# Reading a minibinder interface, mutation by mutation

The starting design is a 75-residue helical minibinder that lays helices 3 and 4 across a largely β-stranded face of its target, a DUF2004 domain-containing protein from Pedobacter. The structures are models, and every gain, loss or tie in binding is computed rather than measured.

Target sequence: MITLNFEMYHCSTTQPVKVHINIDDEFWFTSIDGNFKGSFVVDKNDPIGYSTEDAELKEYLEGIGMYLRDNDAKHHLADLLMKKYGDNLKAFQFTNNDILELVADEDTDIEEFGACIKDHIYDDVAFESKLSVVLSKEGDDYTVDFDIN

Starting binder sequence: SEFEKKVQEIVNRRDIKSYADLYEAVEEELGEEYAEENALKILPAVKLLKLYKNEGMPEDEKKQAIEFYEKKAKQ

Folding the sequences together gives this model.
Amino acid sequence: MITLNFEMYHCSTTQPVKVHINIDDEFWFTSIDGNFKGSFVVDKNDPIGYSTEDAELKEYLEGIGMYLRDNDAKHHLADLLMKKYGDNLKAFQFTNNDILELVADEDTDIEEFGACIKDHIYDDVAFESKLSVVLSKEGDDYTVDFDIN
Amino acid sequence: SEFEKKVQEIVNRRDIKSYADLYEAVEEELGEEYAEENALKILPAVKLLKLYKNEGMPEDEKKQAIEFYEKKAKQ
């Protein structure tokens, strides 16, 4: 089973709510702050991209949809980086939704490579939330870090 | 409820995987009028079937979800 856990700000609240989603085939069973609210489905005909028949969940669905599209855009960026810089990059991993780890081969000058990536990366960024990029190379603990947004 | 009992009997004999499966089965075995009168209960019932079979969901969450959709199936 696939589960998702994240926080988002909802309406006029100053504290984020905790969203837990358990995906079972087409049904995305959802709890907010530990309270089950219903389920939603992928719906290409809905402006949000998702829809629910459960009134209890409707007020949260716009925020959830924004998070899911944002997270998808971050993963898309990682895929583009691997394609664009495949001669240097060997792997990537999201430590969580806000930290992207990149691993280059041991022969890469990661200070120069990191600067190159940083100079060009906004051409490919399709999200507005913060993403921390941590670049390292095989066999070395040293990292080059920078933030997107 | 009476709806829940009838649906359980159907599920015991049929492989119900979707809303369409259950709606069609209810229509065939119990009639068009019964299916229309209980249409709002069919989707919660399908979700309950998924939940009963969901082994990965934490028990606290599963219990809440089952209670949530059982309430809707009674309305």

On binder helix 3, Leu43, Val46, Lys47, Lys50 and Leu51 cover target Phe27 and Phe29. On helix 4, Gln64, Ala65, Phe68 and Tyr69 surround target Phe36. Binder lysines reach acidic residues around these aromatic rings.

All mutations are in the binder. Each step is compared with the working design, the best one so far.

## Step 1: Asn54Ser + Ala65Gln

How does Asn54Ser + Ala65Gln look for binding?

Prediction: Poor; binding deteriorates.

In the binder's loop, Asn54 hydrogen-bonds to target Asn22 and Asp24, whereas the shorter serine only grazes target Met1. Gln65 still meets target Phe36, but binder Met57 leaves target Phe29 and binder Gln64 loses its bond to the target's Gly34 backbone. Either mutation could be responsible, and the pair is dropped.

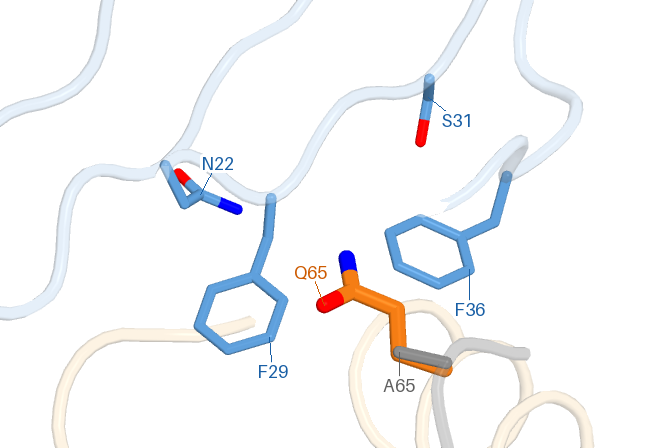
Ala65Gln near target Asn22, Phe29, Ser31 and Phe36, with the old side chain gray, the new one orange and target residues blue. Only one of the repeated predictions is pictured each time, with dashes for its possible hydrogen bonds; some don't hold up in repeat predictions, and the text doesn't count them.

## Step 2: Asn54Lys + Phe68Trp

Does Asn54Lys + Phe68Trp damage binding to the target?

Prediction: It does; binding suffers badly.

Lys54 trades the asparagine's hydrogen bonds for one to the target's Ile23 backbone. Trp68 keeps target Phe36, Lys37 and Glu56 but loses Gly38 and Asp54, and binder Tyr69 also stops resting against target Asp54. The larger side chains may fit poorly, though their effects cannot be separated. Neither is kept.

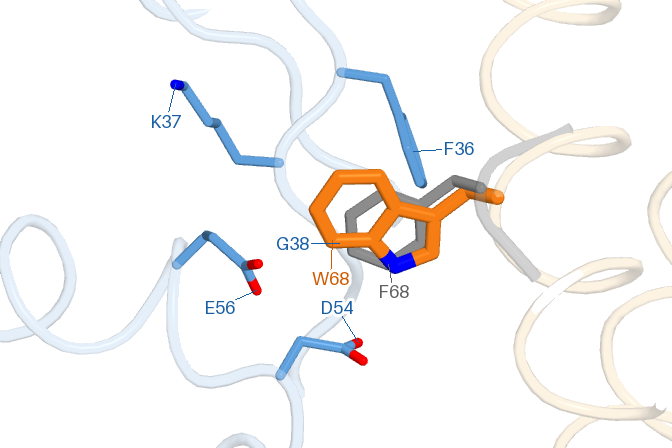
Phe68Trp beside target Phe36, Lys37, Gly38, Asp54 and Glu56.

## Step 3: Gln64His + Tyr69Lys

Gain, loss or no change from Gln64His + Tyr69Lys?

Prediction: A large loss.

Gln64 normally hydrogen-bonds to the target backbone at Gly34 and Phe36. Tyr69 lies against target Phe29 and Phe36 while bonding to Ser39 and Asp54, a double role that lysine is unlikely to fill. The variant cannot be placed reliably on the target, so its contacts are unknown, and it is discarded.

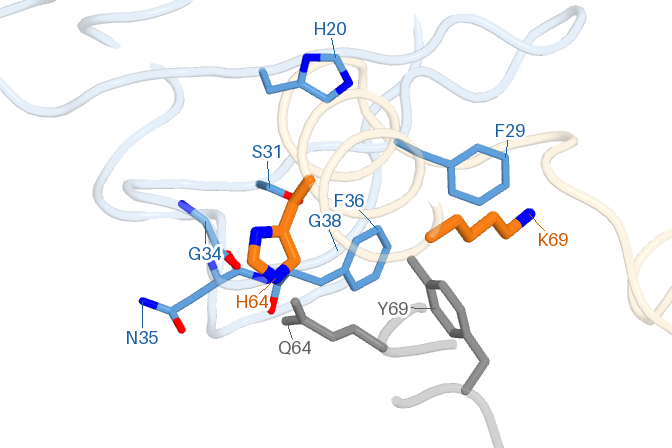
Tyr69Lys and Gln64His laid onto the earlier design's pose, near target Phe29, Gly34, Phe36 and Gly38.

## Step 4: Val7Ile

What does Val7Ile do to affinity for the target?

Prediction: Leaves it about where it is.

Neither side chain at this helix 1 position holds a contact with the target, which probably makes the extra carbon irrelevant to the interface. Val7 stays.

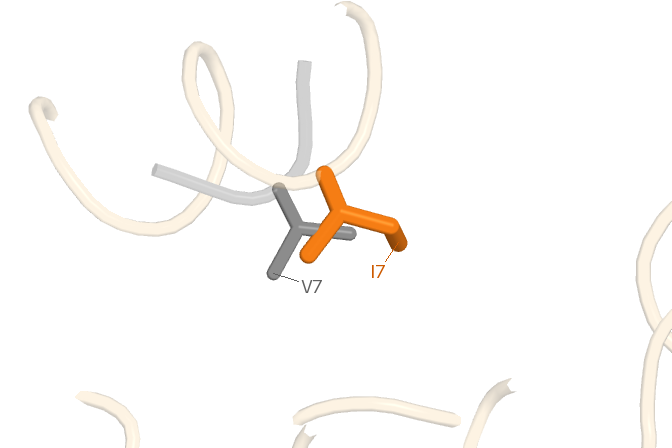
Val7Ile, with no target residue close enough to draw.

## Step 5: Arg13Lys + Leu49Ile

Does Arg13Lys + Leu49Ile raise binding?

Prediction: It does.

Position 13 in helix 1 and position 49 in helix 3 stay out of the interface before and after. However, neighbouring binder Lys50 gains a salt bridge to target Asp24 and settles against Asp25. A small shift of helix 3 might explain this, though neither mutation can claim the credit alone. Both enter the working design.

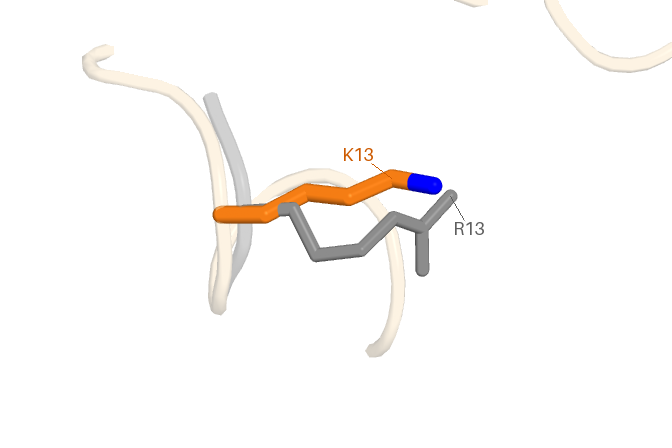
Arg13Lys, with the old binder laid onto the new pose and no target residue near enough to show.

## Step 6: Val46Phe + Ala65Ile

How would you characterise the binding outcome of Val46Phe + Ala65Ile?

Prediction: Severely impaired binding.

Phe46 touches target Phe27, as valine does, and Ile65 reaches target Phe29 as well as Phe36. Yet binder Met57 loses target Phe29, and binder Asn54 and Gln64 lose their bonds to target Asn22 and Gly34, respectively. Added bulk may be displacing well-seated neighbours. The pair is rejected.

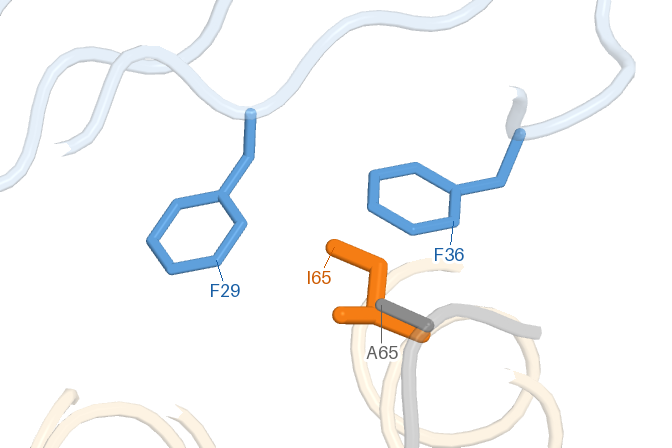
Ala65Ile next to target Phe29 and Phe36.

## Step 7: Pro44Ile

How does Pro44Ile look for binding?

Prediction: Promising; binding improves.

Neither residue has a lasting target contact. Proline lacks the backbone NH that helices use for hydrogen bonding, so replacing it may let helix 3 sit more favourably. Binder Leu40 now meets target Glu53, and the backbone of binder Tyr19 bonds to target Glu26, although binder Asn54 releases target Asn22. Ile44 joins Lys13 and Ile49 in the working design.

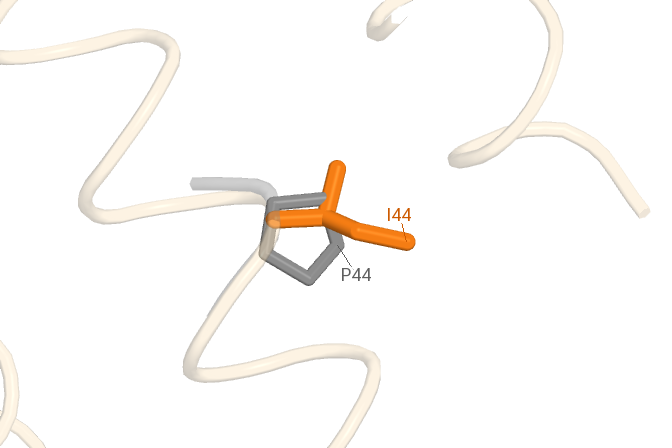
Pro44Ile, with no target residue within drawing range.

## Step 8: Arg14His

Does Arg14His harm binding to the target?

Prediction: It doesn't; binding is stable.

This loop position engages the target with neither residue, so arginine's positive charge apparently has no partner there to lose. Arg14 remains.

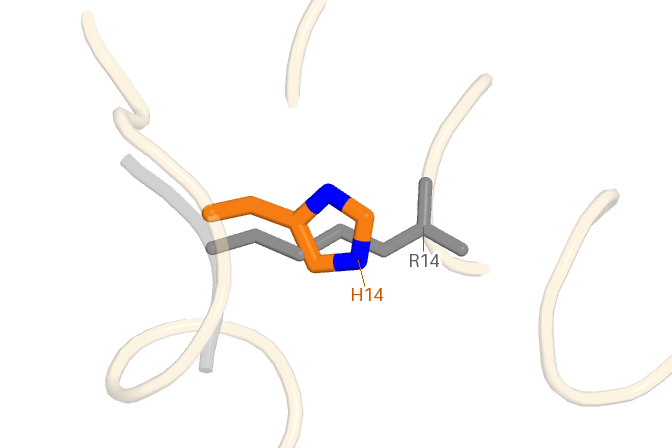
Arg14His, with no target residue nearby to draw.

## Step 9: Asp60Glu

Gain, loss or no change from Asp60Glu?

Prediction: Essentially no change.

The mutation lengthens a helix 4 side chain and preserves its charge, but neither acid finds a stable partner on the target. Asp60 is retained.

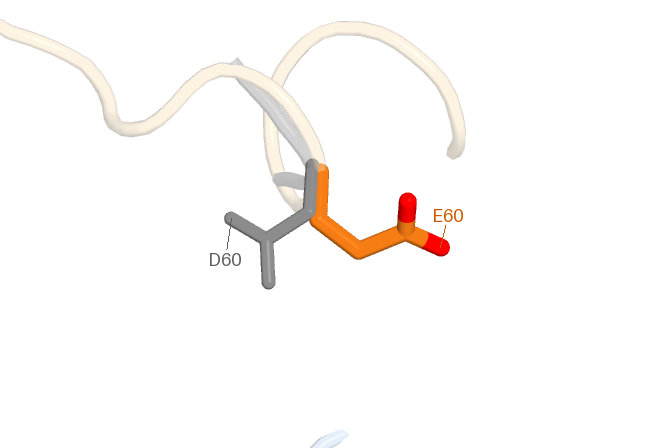
Asp60Glu, with no target residue close enough to appear.

## Step 10: Lys50Glu + Phe68Gly

What does Lys50Glu + Phe68Gly do to affinity?

Prediction: Reduces it sharply.

Lys50 forms salt bridges with target Asp24 and Asp25; glutamate puts a negative charge beside those same acids. Gly68 gives up all of the ring's contacts and may loosen helix 4, while binder Lys72 loses its bridge to target Glu56. Repulsion and lost packing are both plausible causes, and neither mutation is kept.

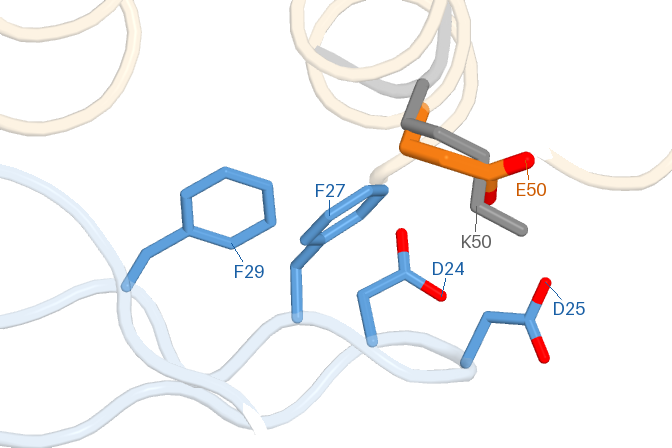
Lys50Glu beside target Asp24, Asp25, Phe27 and Phe29.

## Step 11: Phe68Leu

Does Phe68Leu raise binding?

Prediction: It doesn't; binding is roughly flat.

Leucine keeps target Phe36 but gives up Lys37, Gly38, Asp54 and Glu56. Elsewhere, binder Lys50 reaches target Phe29 as binder Tyr69 leaves it, and binder Asn54 regains target Asn22. The ring's wider contacts seem dispensable, or are offset by these shifts. Phe68 stays.

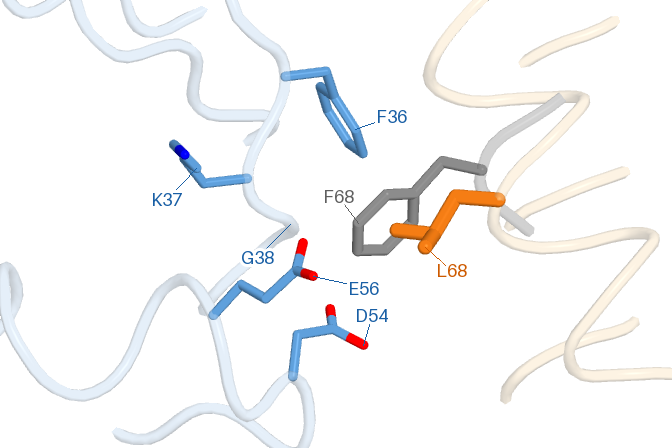
Phe68Leu with target Phe36, Lys37, Gly38, Asp54 and Glu56.

## Step 12: Phe68Met

How would you describe the binding outcome of Phe68Met?

Prediction: Essentially unchanged binding.

Flexible methionine covers most of the ring's footprint, missing only target Glu56. It reaches further than leucine with no clear benefit, suggesting that contact with target Phe36 may be enough. The working design is unaltered.

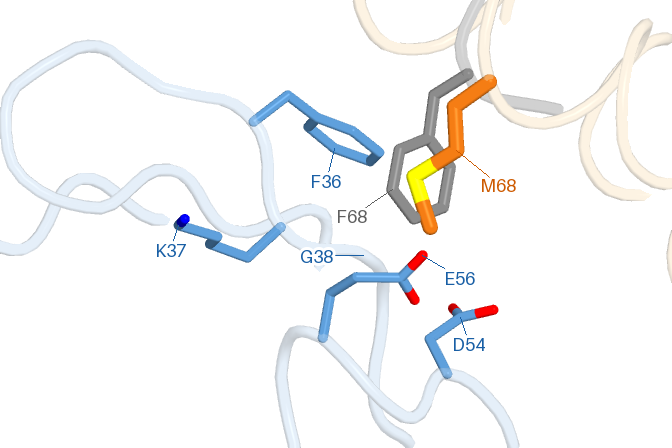
Phe68Met among target Phe36, Lys37, Gly38, Asp54 and Glu56.

## Step 13: Lys13Arg + Ile49Leu

How does Lys13Arg + Ile49Leu look for binding?

Prediction: Unremarkable, with binding about the same.

This reverses step 5, now with Ile44 present. Both positions remain out of contact, and binder Lys50 keeps its salt bridges while easing its packing against target Asp25. The earlier benefit may depend on the surrounding sequence; the contacts do not settle the matter. Lys13 and Ile49 stay.

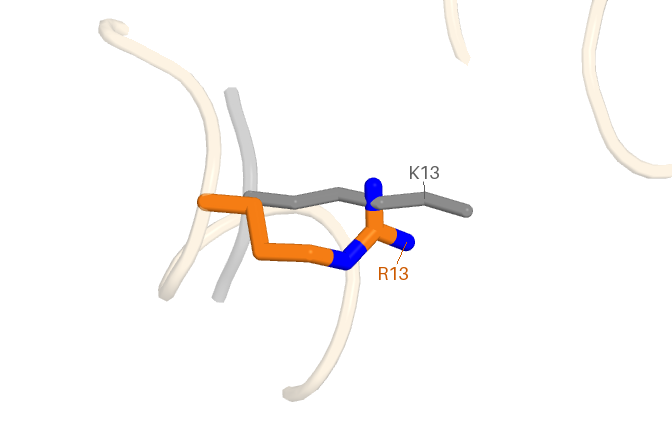
Lys13Arg, with no target residue close enough to show.

## Step 14: Glu61Gln + Ala65Leu

Does Glu61Gln + Ala65Leu damage binding?

Prediction: It does; binding suffers.

Gln61 keeps the hydrogen bond to target His20 and adds contacts with Asn22 and Phe36, while Leu65 extends to target Phe29. But binder Gln64 loses its bonds to the target backbone, and binder Met57 again leaves target Phe29. That departure accompanies every enlargement of Ala65, hinting at crowding, although each comes with another mutation. The pair is dropped.

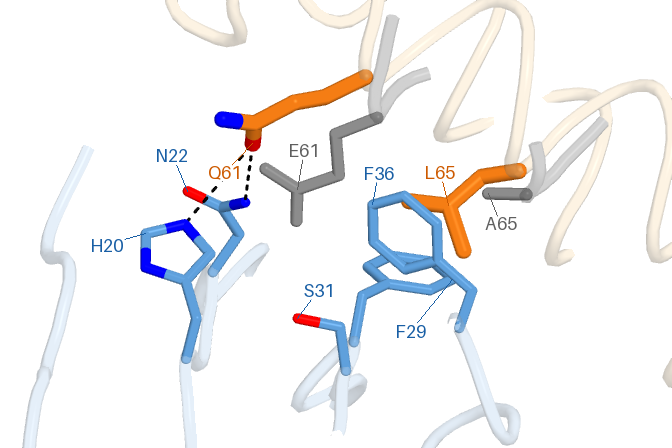
Glu61Gln and Ala65Leu near target His20, Asn22, Phe29, Ser31 and Phe36.

## Step 15: Lys47Arg + Lys50Tyr

Gain, loss or no change from Lys47Arg + Lys50Tyr?

Prediction: Loss.

Arg47 retains target Phe27 and Ser39 but loses Phe29 and the salt bridge to Asp54. Tyr50 hydrogen-bonds to target Asp25 and Glu26 in place of the lysine's bridges to Asp24 and Asp25. The contacts gained in step 7 also vanish. Weaker charge pairing is a likely contributor, and both lysines remain.

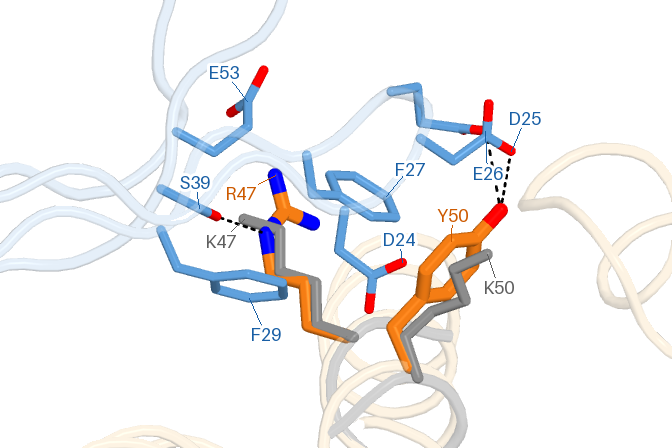
Lys50Tyr and Lys47Arg near target Asp24, Asp25, Glu26, Phe27, Phe29, Ser39 and Glu53.

## Step 16: Leu43Phe

What does Leu43Phe do to affinity?

Prediction: Leaves it much the same.

Phenylalanine touches target Phe27 and Glu53 just as leucine does, while binder Leu40 slips off Glu53. This part of helix 3 seems to accept either hydrophobic shape. Leu43 is kept.

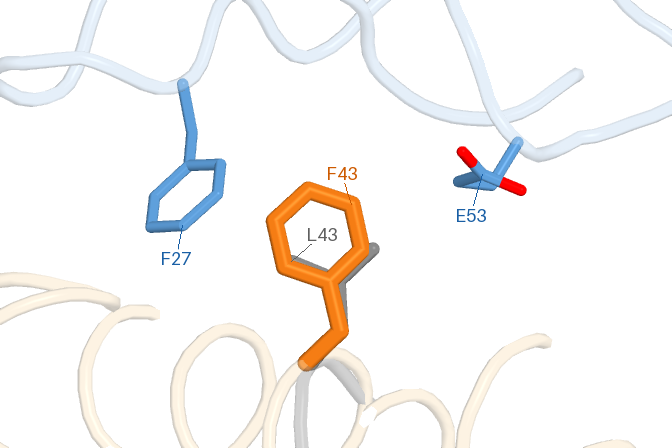
Leu43Phe beside target Phe27 and Glu53.

## Step 17: Gln64Asp + Phe68His

Does Gln64Asp + Phe68His raise binding?

Prediction: It doesn't; binding is about level.

The shorter Asp64 loses the bonds to the target backbone and only brushes target Phe36. His68 stays against that ring and hydrogen-bonds to target Asp54. The new bond may compensate, or Gln64's bonds may matter less than they appear to. Neither mutation is adopted.

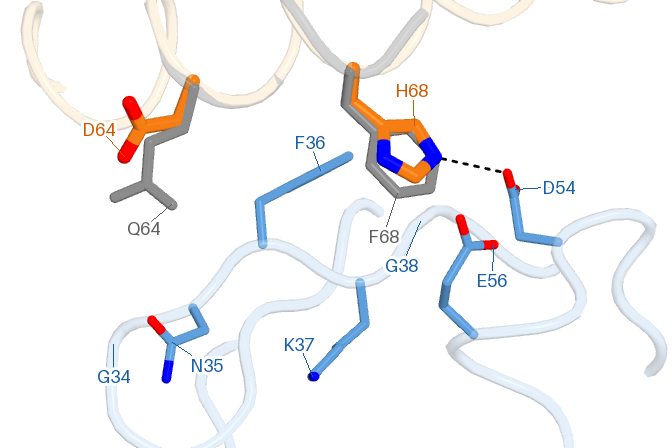
Phe68His and Gln64Asp near target Gly34, Asn35, Phe36, Lys37, Gly38, Asp54 and Glu56.

## Step 18: Phe68Ile

How would you characterise the binding outcome of Phe68Ile?

Prediction: Largely unchanged binding.

Like leucine, isoleucine keeps only target Phe36, with the same shifts elsewhere. Branching close to the backbone appears to be tolerated here. Phe68 remains.

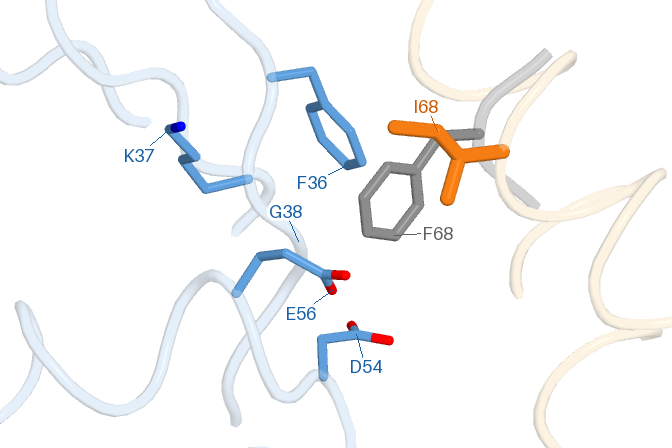
Phe68Ile alongside target Phe36, Lys37, Gly38, Asp54 and Glu56.

## What this target wants from a binder

The best design carries Arg13Lys + Pro44Ile + Leu49Ile and is predicted to bind far better than the start, with a confidently modelled interface.

Final binder sequence: SEFEKKVQEIVNKRDIKSYADLYEAVEEELGEEYAEENALKILIAVKLIKLYKNEGMPEDEKKQAIEFYEKKAKQ

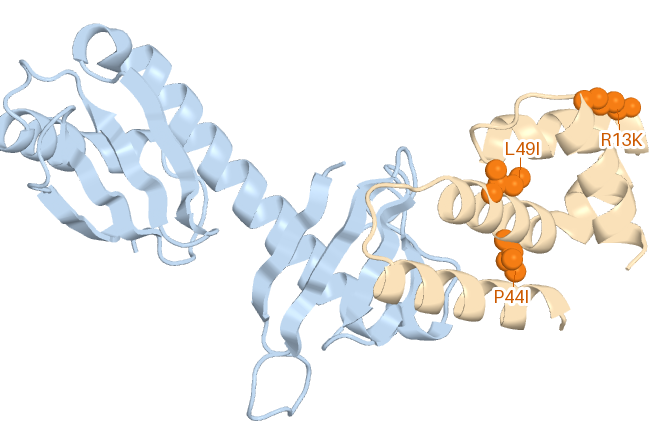
The final complex, with the target pale blue, the binder pale orange and side chains that differ from the start as orange spheres.

The predictions favor hydrophobic cover for target Phe27, Phe29 and Phe36, bordered by positive charge. Binder Leu43, Val46, Leu51 and Met57 supply much of that cover, and position 43 also accepts phenylalanine. Binder Lys47, Lys50 and Lys72 pair with the target's acids. Binder Tyr69 combines ring packing with hydrogen bonds to target Ser39 and Asp54, while binder Asn54 bonds to target Asp24.

At binder position 68, the models accept phenylalanine, leucine, isoleucine or methionine against target Phe36, and histidine alongside Asp64 in the binder. They disfavor variants with glycine or tryptophan at 68, more bulk at 46 or 65, an acid or tyrosine at 50, or replacements for Asn54 or Tyr69. All these warnings come from paired mutations, so individual blame is uncertain.

The predicted gains come from positions that do not themselves hold the target, most clearly Pro44Ile. They favor keeping the contact residues and tuning the helix that presents them.